Designing a nanobody against a Bacillota helix-hairpin-helix protein

The target, a helix-hairpin-helix protein from Bacillota or possibly one domain of it: MANEVTMQQKIKVISKLTDSGCDTEKKLAKLDMPSILKIKGISIPDMNVIMKLQETSKSGKLYSYLCSGSDDIEKS

The starting binder, a nanobody of 116 residues: QLQLVESGGGLVQAGGSMRLSCAASGSISGYFMGWHRQAPGKQRELVAAIDDDKILYDDSVKGRFTISRDNTKNTVYLQMNSLKVEDTAVYYCARGGDKDNPPLYWGQGTQVTVSS

Co-folded model of the target and the binder:
């Protein structure tokens, strides 16, 4: 439980992505690691989320990943 | 197909030091390189990252771990000092993709065990 990334944390990362111009799945798929490292306020936890967003987008499981993180789905 | 091979893991006492190496079968120049770790029962997590411009560390290792690289040897290193039992994990090297192939490339991992 304590190790799971919450939906709120994922949304904060998406906000950083959209603020940097990365606002479509196509752009997300093409976002390389140098570009990720240049995102304002980027942290290692943020990078872990971004890599998971890219992975799940490519595998067709993005929405399931966004909805996971039991605190936001199960508790709300 | 790019291959990454980690080495240098093993058993070490708490407070000790260890240096991991990751040899790549192709160029690492201009690429993201990262060290991830996976403790038993936990998800794999990035703990240190390096590219041409920037180095980042997770707060849990900052000040104790140092990532570095030698582009002429296509090798990335992780110097781990002041090791703690909670650093026990399989450590994986990763190389970033590029615009044409963004997914990470992964090594097979090397076990690091820190005993008290």

The site is a largely hydrophobic patch of helices and loops. Binder Phe32 in CDR1 rests on target Met33 and Met47, and Leu104 in CDR3 also meets Met33. In CDR2, Asp51 and Lys54 lie against target Leu37, and Leu56 and Asp58 against target Ile44. Framework Leu46 covers target Ile44, Met47 and Met51 and makes a backbone hydrogen bond to Asn48.

All structures and changes in binding here come from computation, not measurement. Numbering is sequential along each chain, with no antibody scheme. Each mutant is built from the best design so far and compared with it.

What is the expected effect of Y57T with D98N on binding?

Result: They are expected to diminish it. Binder Tyr57 in CDR2 only grazes target Ile44, and Asp98 in CDR3 has no lasting contact, yet the mutant cannot be placed reliably on the target. These sparse contacts do not explain the loss.

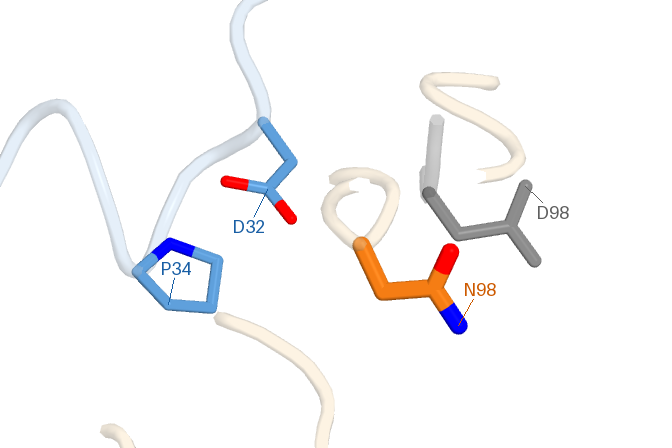
D98N is overlaid on the earlier pose, with the old side chain gray, the new one orange, and target Asp32 and Pro34 blue. Here and below, any dashes link polar atoms that lie close in one sampled model; the text goes by what most predictions agree on, which may be fewer bonds.

Do D51S and D58N do anything to binding at all?

Result: Yes, they are predicted to weaken it. The binder's two aspartates lie against target Leu37 and Ile44, and without them no dependable binding position emerges. Lost charge or serine's shorter reach could be responsible.

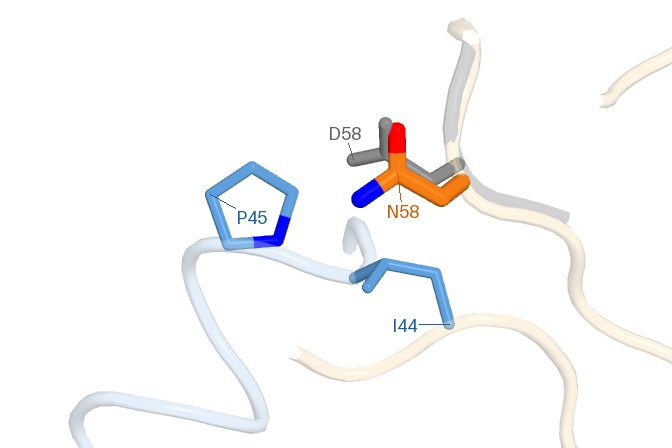
D58N is overlaid on the earlier pose beside target Ile44 and Pro45.

Is the mutant with F32S and D51P likely to gain or lose affinity?

Result: It is likely to lose affinity, and its placement is uncertain. Serine removes the ring that covers target Met33 and Met47, while proline may distort CDR2 beside target Leu37. Either could account for the prediction.

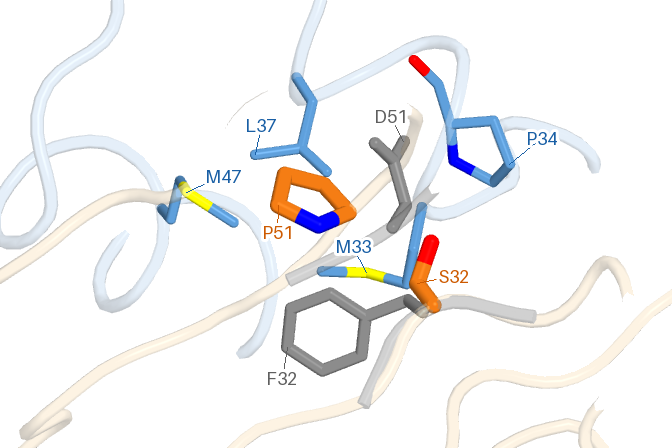
F32S and D51P are overlaid on the earlier pose with target Met33, Pro34, Leu37 and Met47.

Is the mutant with G30Y and K54L worth synthesizing for tighter binding?

Result: No, it is predicted to bind worse. Binder Lys54 touches target Leu37 and hydrogen bonds to its backbone, a bond that leucine's side chain cannot make. Gly30 has no steady partner, but tyrosine there may restrict the shape of CDR1. With no trustworthy model of the complex, the cause stays open.

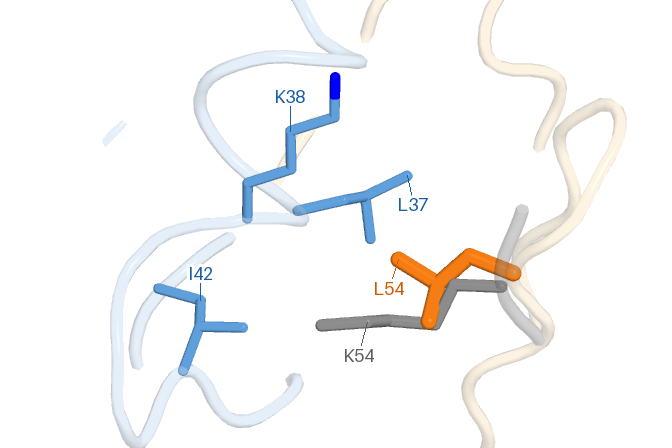
K54L is overlaid on the earlier pose near target Leu37, Lys38 and Ile42.

Do F32Y and N101S strengthen or weaken the complex?

Result: They are predicted to strengthen it, and both are carried forward. Binder Tyr32 keeps target Met33 and trades Met47 for Leu37, while framework His36 gains contact with target Met51. Position 101 in CDR3 has no stable contact before or after. Keeping the ring while adding a hydroxyl may improve the fit, though neither replacement is tested alone.

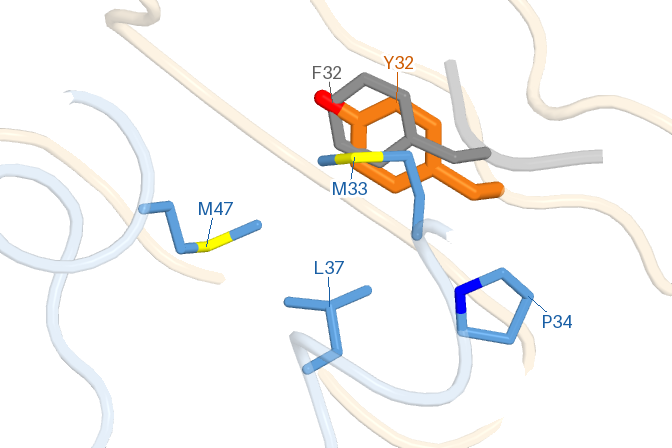
F32Y is shown with target Met33, Pro34, Leu37 and Met47.

What effect are Y32W and L56F expected to have on binding?

Result: They are expected to diminish it greatly. In the best design so far, Tyr32 meets target Met33 and Leu37, and Leu56 bridges target Leu37 and Ile44. The mutant finds no convincing position, perhaps because one or both larger side chains crowd this patch.

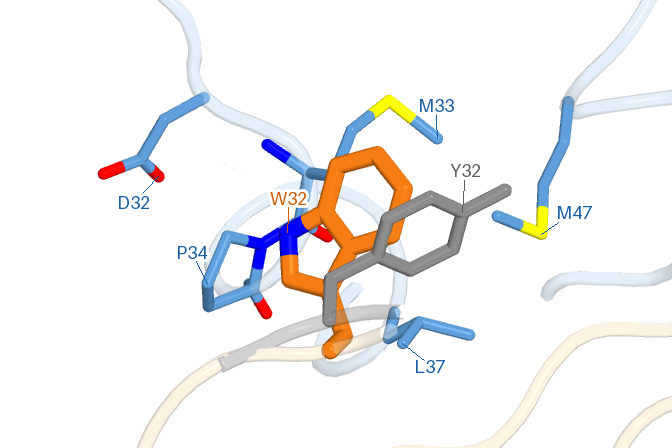
Y32W is overlaid on the earlier pose among target Met33, Pro34, Leu37 and Met47.

Do Y32R and Y57L change binding at all?

Result: Yes, they weaken predicted binding sharply, leaving the complex poorly defined. Binder Tyr57 only brushes target Ile44, whereas Tyr32 sits on target Met33 and Leu37. A charged arginine on that nonpolar surface seems the likelier problem.

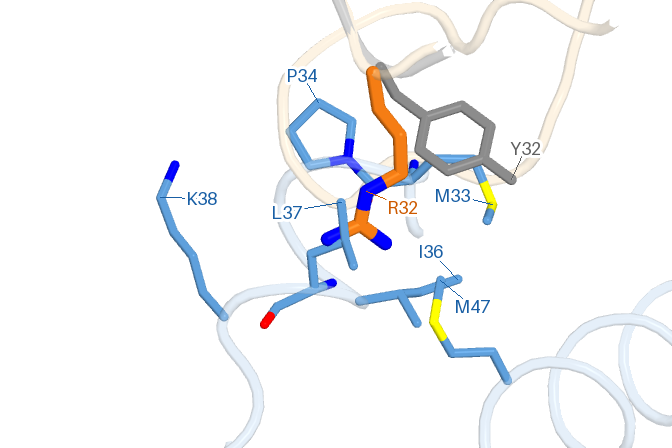
Y32R is overlaid on the earlier pose near target Met33, Pro34, Leu37 and Met47.

Is Y57L with D98E likely to raise or lower affinity?

Result: The pair is predicted to raise it, and both replacements are kept. Binder position 57 still only skims target Ile44, as position 98 does target Asp32, but binder Leu56 gains target Ile42. The benefit may be an indirect adjustment of CDR2. Leu57 being acceptable here also points to Arg32 as the previous mutant's trouble.

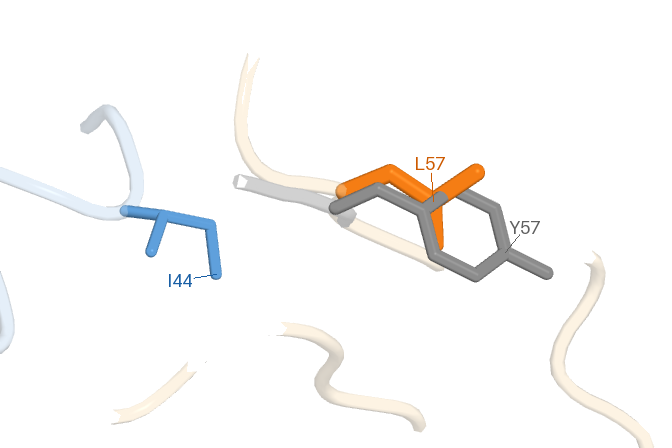
Y57L is shown beside target Ile44.

Is the mutant with D51L and L104Y worth making for tighter binding?

Result: No, it is expected to bind far worse. Binder Leu51 keeps target Leu37 and adds Pro34, and Tyr104 still meets target Met33. However, binder Pro102 loses target Lys30, and Asp100 moves away from the like charge of target Asp32. The larger tyrosine may displace CDR3, at a cost that outweighs any relief from repulsion.

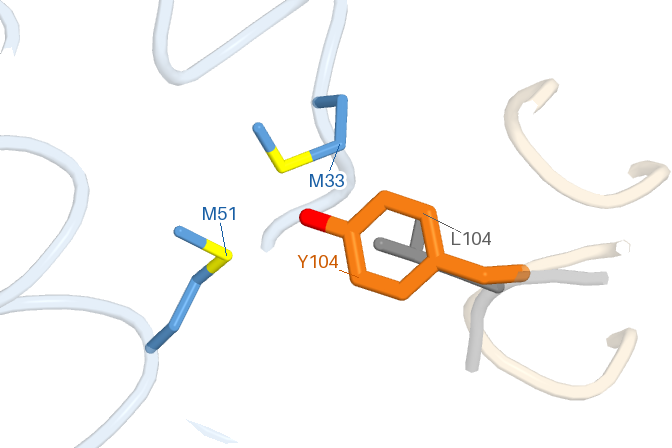
L104Y is shown with target Met33 and Met51.

Do D52S and P103K make the complex stronger or weaker?

Result: They make the modelled complex much stronger, and this becomes the best design so far. Neither binder position, 52 in CDR2 or 103 in CDR3, holds a contact before or after, though binder Asp51 shifts from target Leu37 to Pro34. The contacts do not explain so large a gain. Altered loop shape or a more positive net charge might contribute.

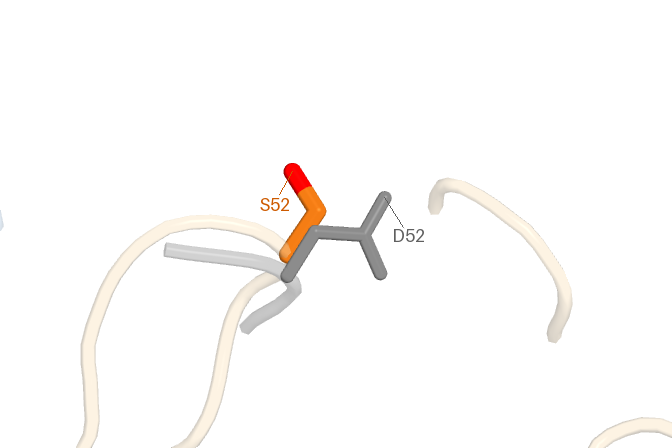
D52S is shown with no target residue near enough to draw.

How are D58G and D100I expected to affect binding?

Result: They are expected to diminish it severely. Lacking a side chain, binder Gly58 gives up most of the contact with target Ile44. Ile100 loses the backbone hydrogen bond that Asp100 makes to target Asp32, and only grazes that residue and Lys30. Removing a repulsion between aspartates apparently cannot repay these losses.

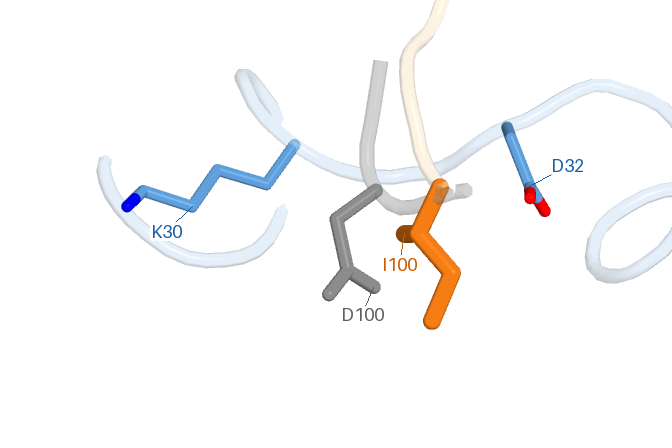
D100I is shown near target Lys30 and Asp32.

Do D51L and D58L make any difference to binding?

Result: Yes, computed binding weakens. Binder Leu51 reaches target Leu37 as well as Pro34, and Leu58 reaches target Pro45 as well as Ile44. But binder Leu56 loses target Ile42 and Ser43, suggesting that the added hydrophobic contacts pull CDR2 out of a better arrangement.

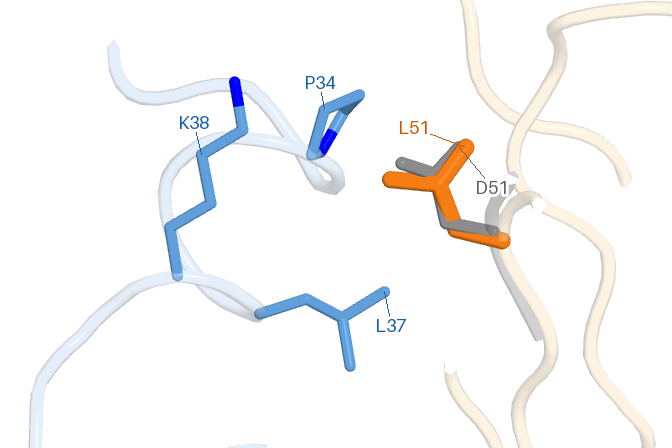
D51L is shown with target Pro34, Leu37 and Lys38.

Is the mutant with D58M and L104W likely to gain or lose affinity?

Result: It is predicted to lose a great deal. Binder Asp58 and Leu104 meet target Ile44 and Met33 respectively, and their replacements cannot be located with confidence. Tryptophan, like tyrosine earlier, may be too bulky at 104, although methionine at 58 could share the blame.

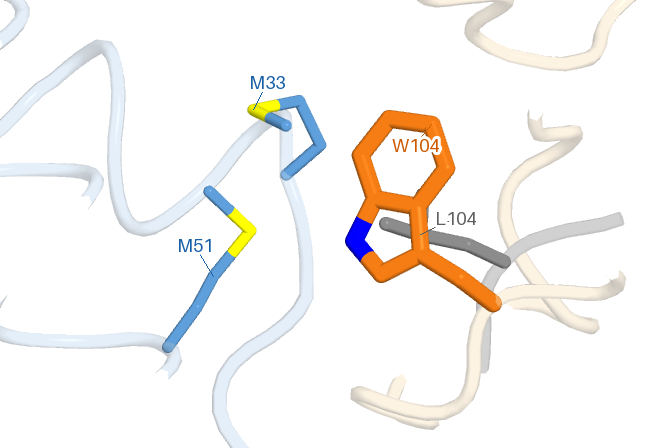
L104W is shown with target Met33 and Met51.

Would Y32F with K99Y be worth synthesizing to tighten binding?

Result: No, the prediction is worse binding. Binder Phe32 retains tyrosine's contacts with target Met33 and Pro34, and position 99 in CDR3 stays at the fringe of target Asp32. Binder Asp51 slips from target Pro34 back to Leu37. The hydroxyl at 32 may matter, but these small differences give no clear explanation.

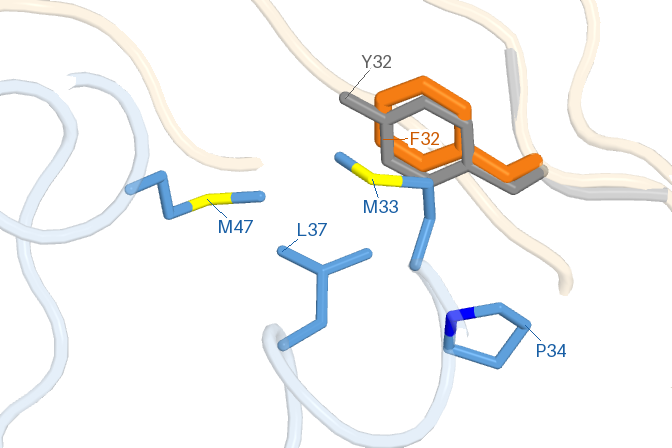
Y32F is shown among target Met33, Pro34, Leu37 and Met47.

Do K54L and D100H strengthen or weaken the complex?

Result: They are predicted to do neither, and are not kept. Binder Leu54 holds target Leu37 and adds Lys38. His100 preserves the backbone hydrogen bond to target Asp32 without the like charge. Both look helpful locally, yet together they bring no clear gain.

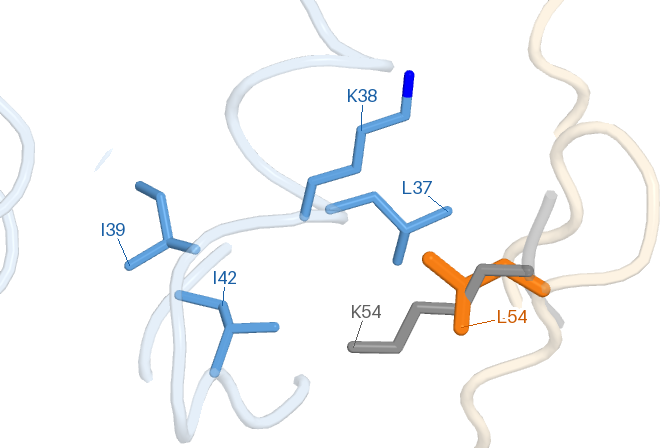
K54L is shown with target Leu37, Lys38, Ile39 and Ile42.

What is the expected effect of D53I with K54L?

Result: They are expected to have essentially none, so the best design so far stands. Binder position 53 engages nothing consistently, Leu54 again adds target Lys38, and Asp51 trades target Pro34 for Leu37. Leu54 is tolerated twice, which casts suspicion on G30Y in their earlier pairing, although Lys54 makes a hydrogen bond in that background that it lacks here.

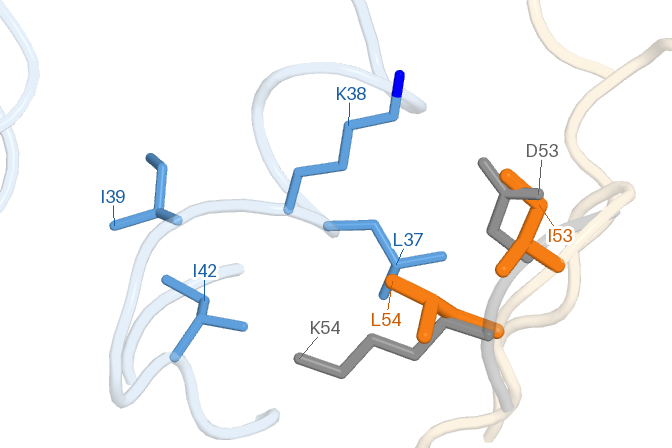
K54L and D53I are shown near target Leu37, Lys38, Ile39 and Ile42.

Do L56Y and D100N do anything to binding?

Result: Yes, they are predicted to weaken it. Binder Leu56 spans target Leu37, Ile42, Ser43 and Ile44, but Tyr56 keeps only Leu37. Binder Tyr32 gains that same leucine while Lys54 loses it, and Leu46 loses target Met51. Since Asn100 retains the backbone hydrogen bond to target Asp32, a poorly fitting ring at 56 is the more plausible cause.

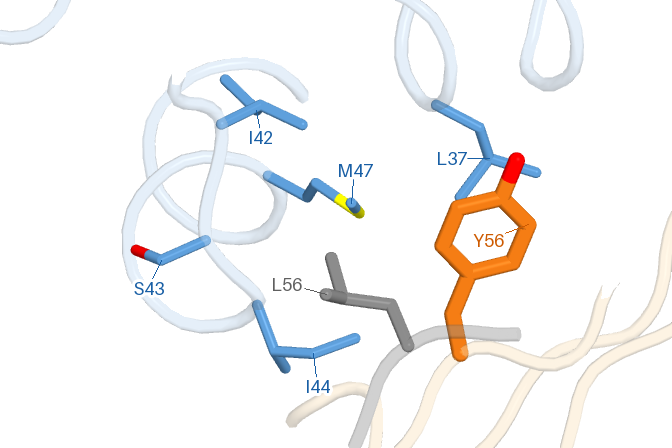
L56Y is shown with target Leu37, Ile42, Ser43, Ile44 and Met47.

Is affinity likely to rise or fall with Y32H and L104V?

Result: It is expected to fall steeply, with no reliable arrangement of the complex. Binder Tyr32 and Leu104 both cover target Met33, and Tyr32 also meets Pro34. A more polar histidine and a shorter valine may leave this surface poorly covered.

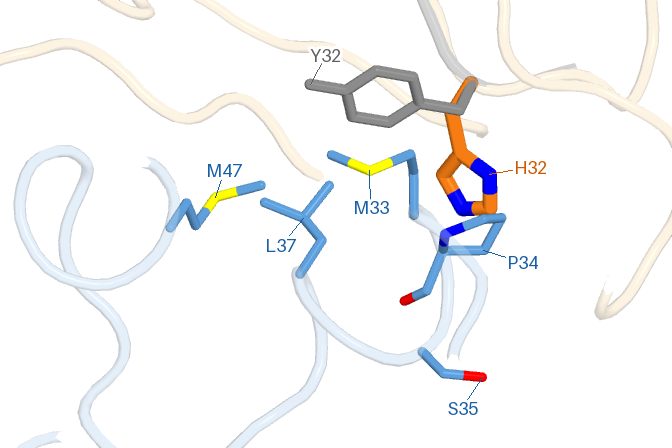
Y32H is overlaid on the earlier pose near target Met33, Pro34, Leu37 and Met47.

Is the mutant with Y32R and L56I worth making for a tighter complex?

Result: No, it is predicted to bind far worse, and its position is unresolved. Arginine again brings charge to the binder site facing target Met33 and Pro34. Isoleucine branches nearer the backbone than leucine and may also fit less well between target Leu37 and Ile44.

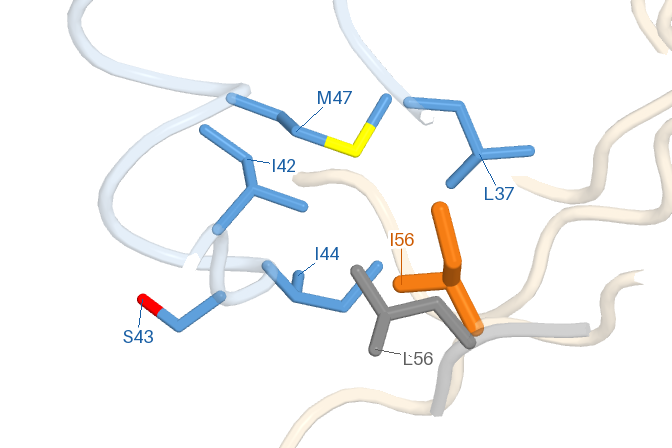
L56I is overlaid on the earlier pose with target Leu37, Ile42, Ser43, Ile44 and Met47.

The best design overall carries F32Y, D52S, Y57L, D98E, N101S and P103K: QLQLVESGGGLVQAGGSMRLSCAASGSISGYYMGWHRQAPGKQRELVAAIDSDKILLDDSVKGRFTISRDNTKNTVYLQMNSLKVEDTAVYYCARGGEKDSPKLYWGQGTQVTVSS

It is predicted to bind far better than the start, and its interface is modelled with confidence.

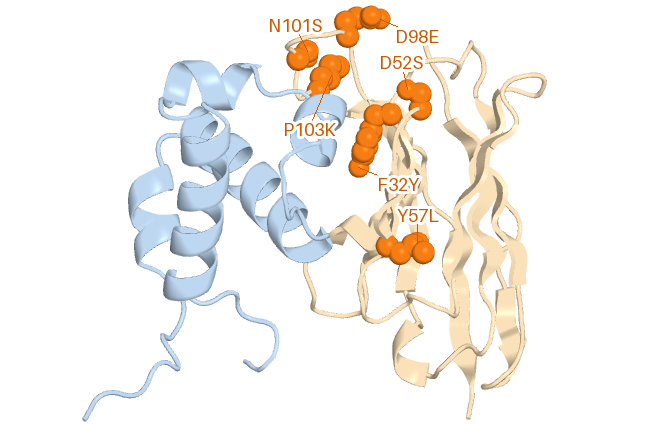
The final complex shows the target in pale blue and the binder in pale orange, with side chains that differ from the start as orange spheres.

The predictions favor a binder that covers this target's nonpolar patch with closely fitting side chains. Tyr32 and Leu104 share target Met33, Leu56 spans target Leu37 and the loop from Ile42 to Ile44, and framework Leu46 and His36 cover the area around target Met51. Asp51 and Asp58 are best retained against target Pro34 and Ile44, while position 54 accepts lysine or leucine. In CDR3, Pro102 rests on target Ala29, Lys30 and Gln54, and position 100 supplies a backbone hydrogen bond to target Asp32, with aspartate or histidine both acceptable.

The predictions disfavor arginine, histidine, serine or tryptophan at binder position 32, rings or beta-branched residues at 56 and 104, and extra hydrophobic bulk at 51 and 58. Because all replacements come in pairs, these preferences are inferences. Most of the retained replacements hardly contact the target, so the favored approach is to preserve the central contacts and vary the loop residues beside them.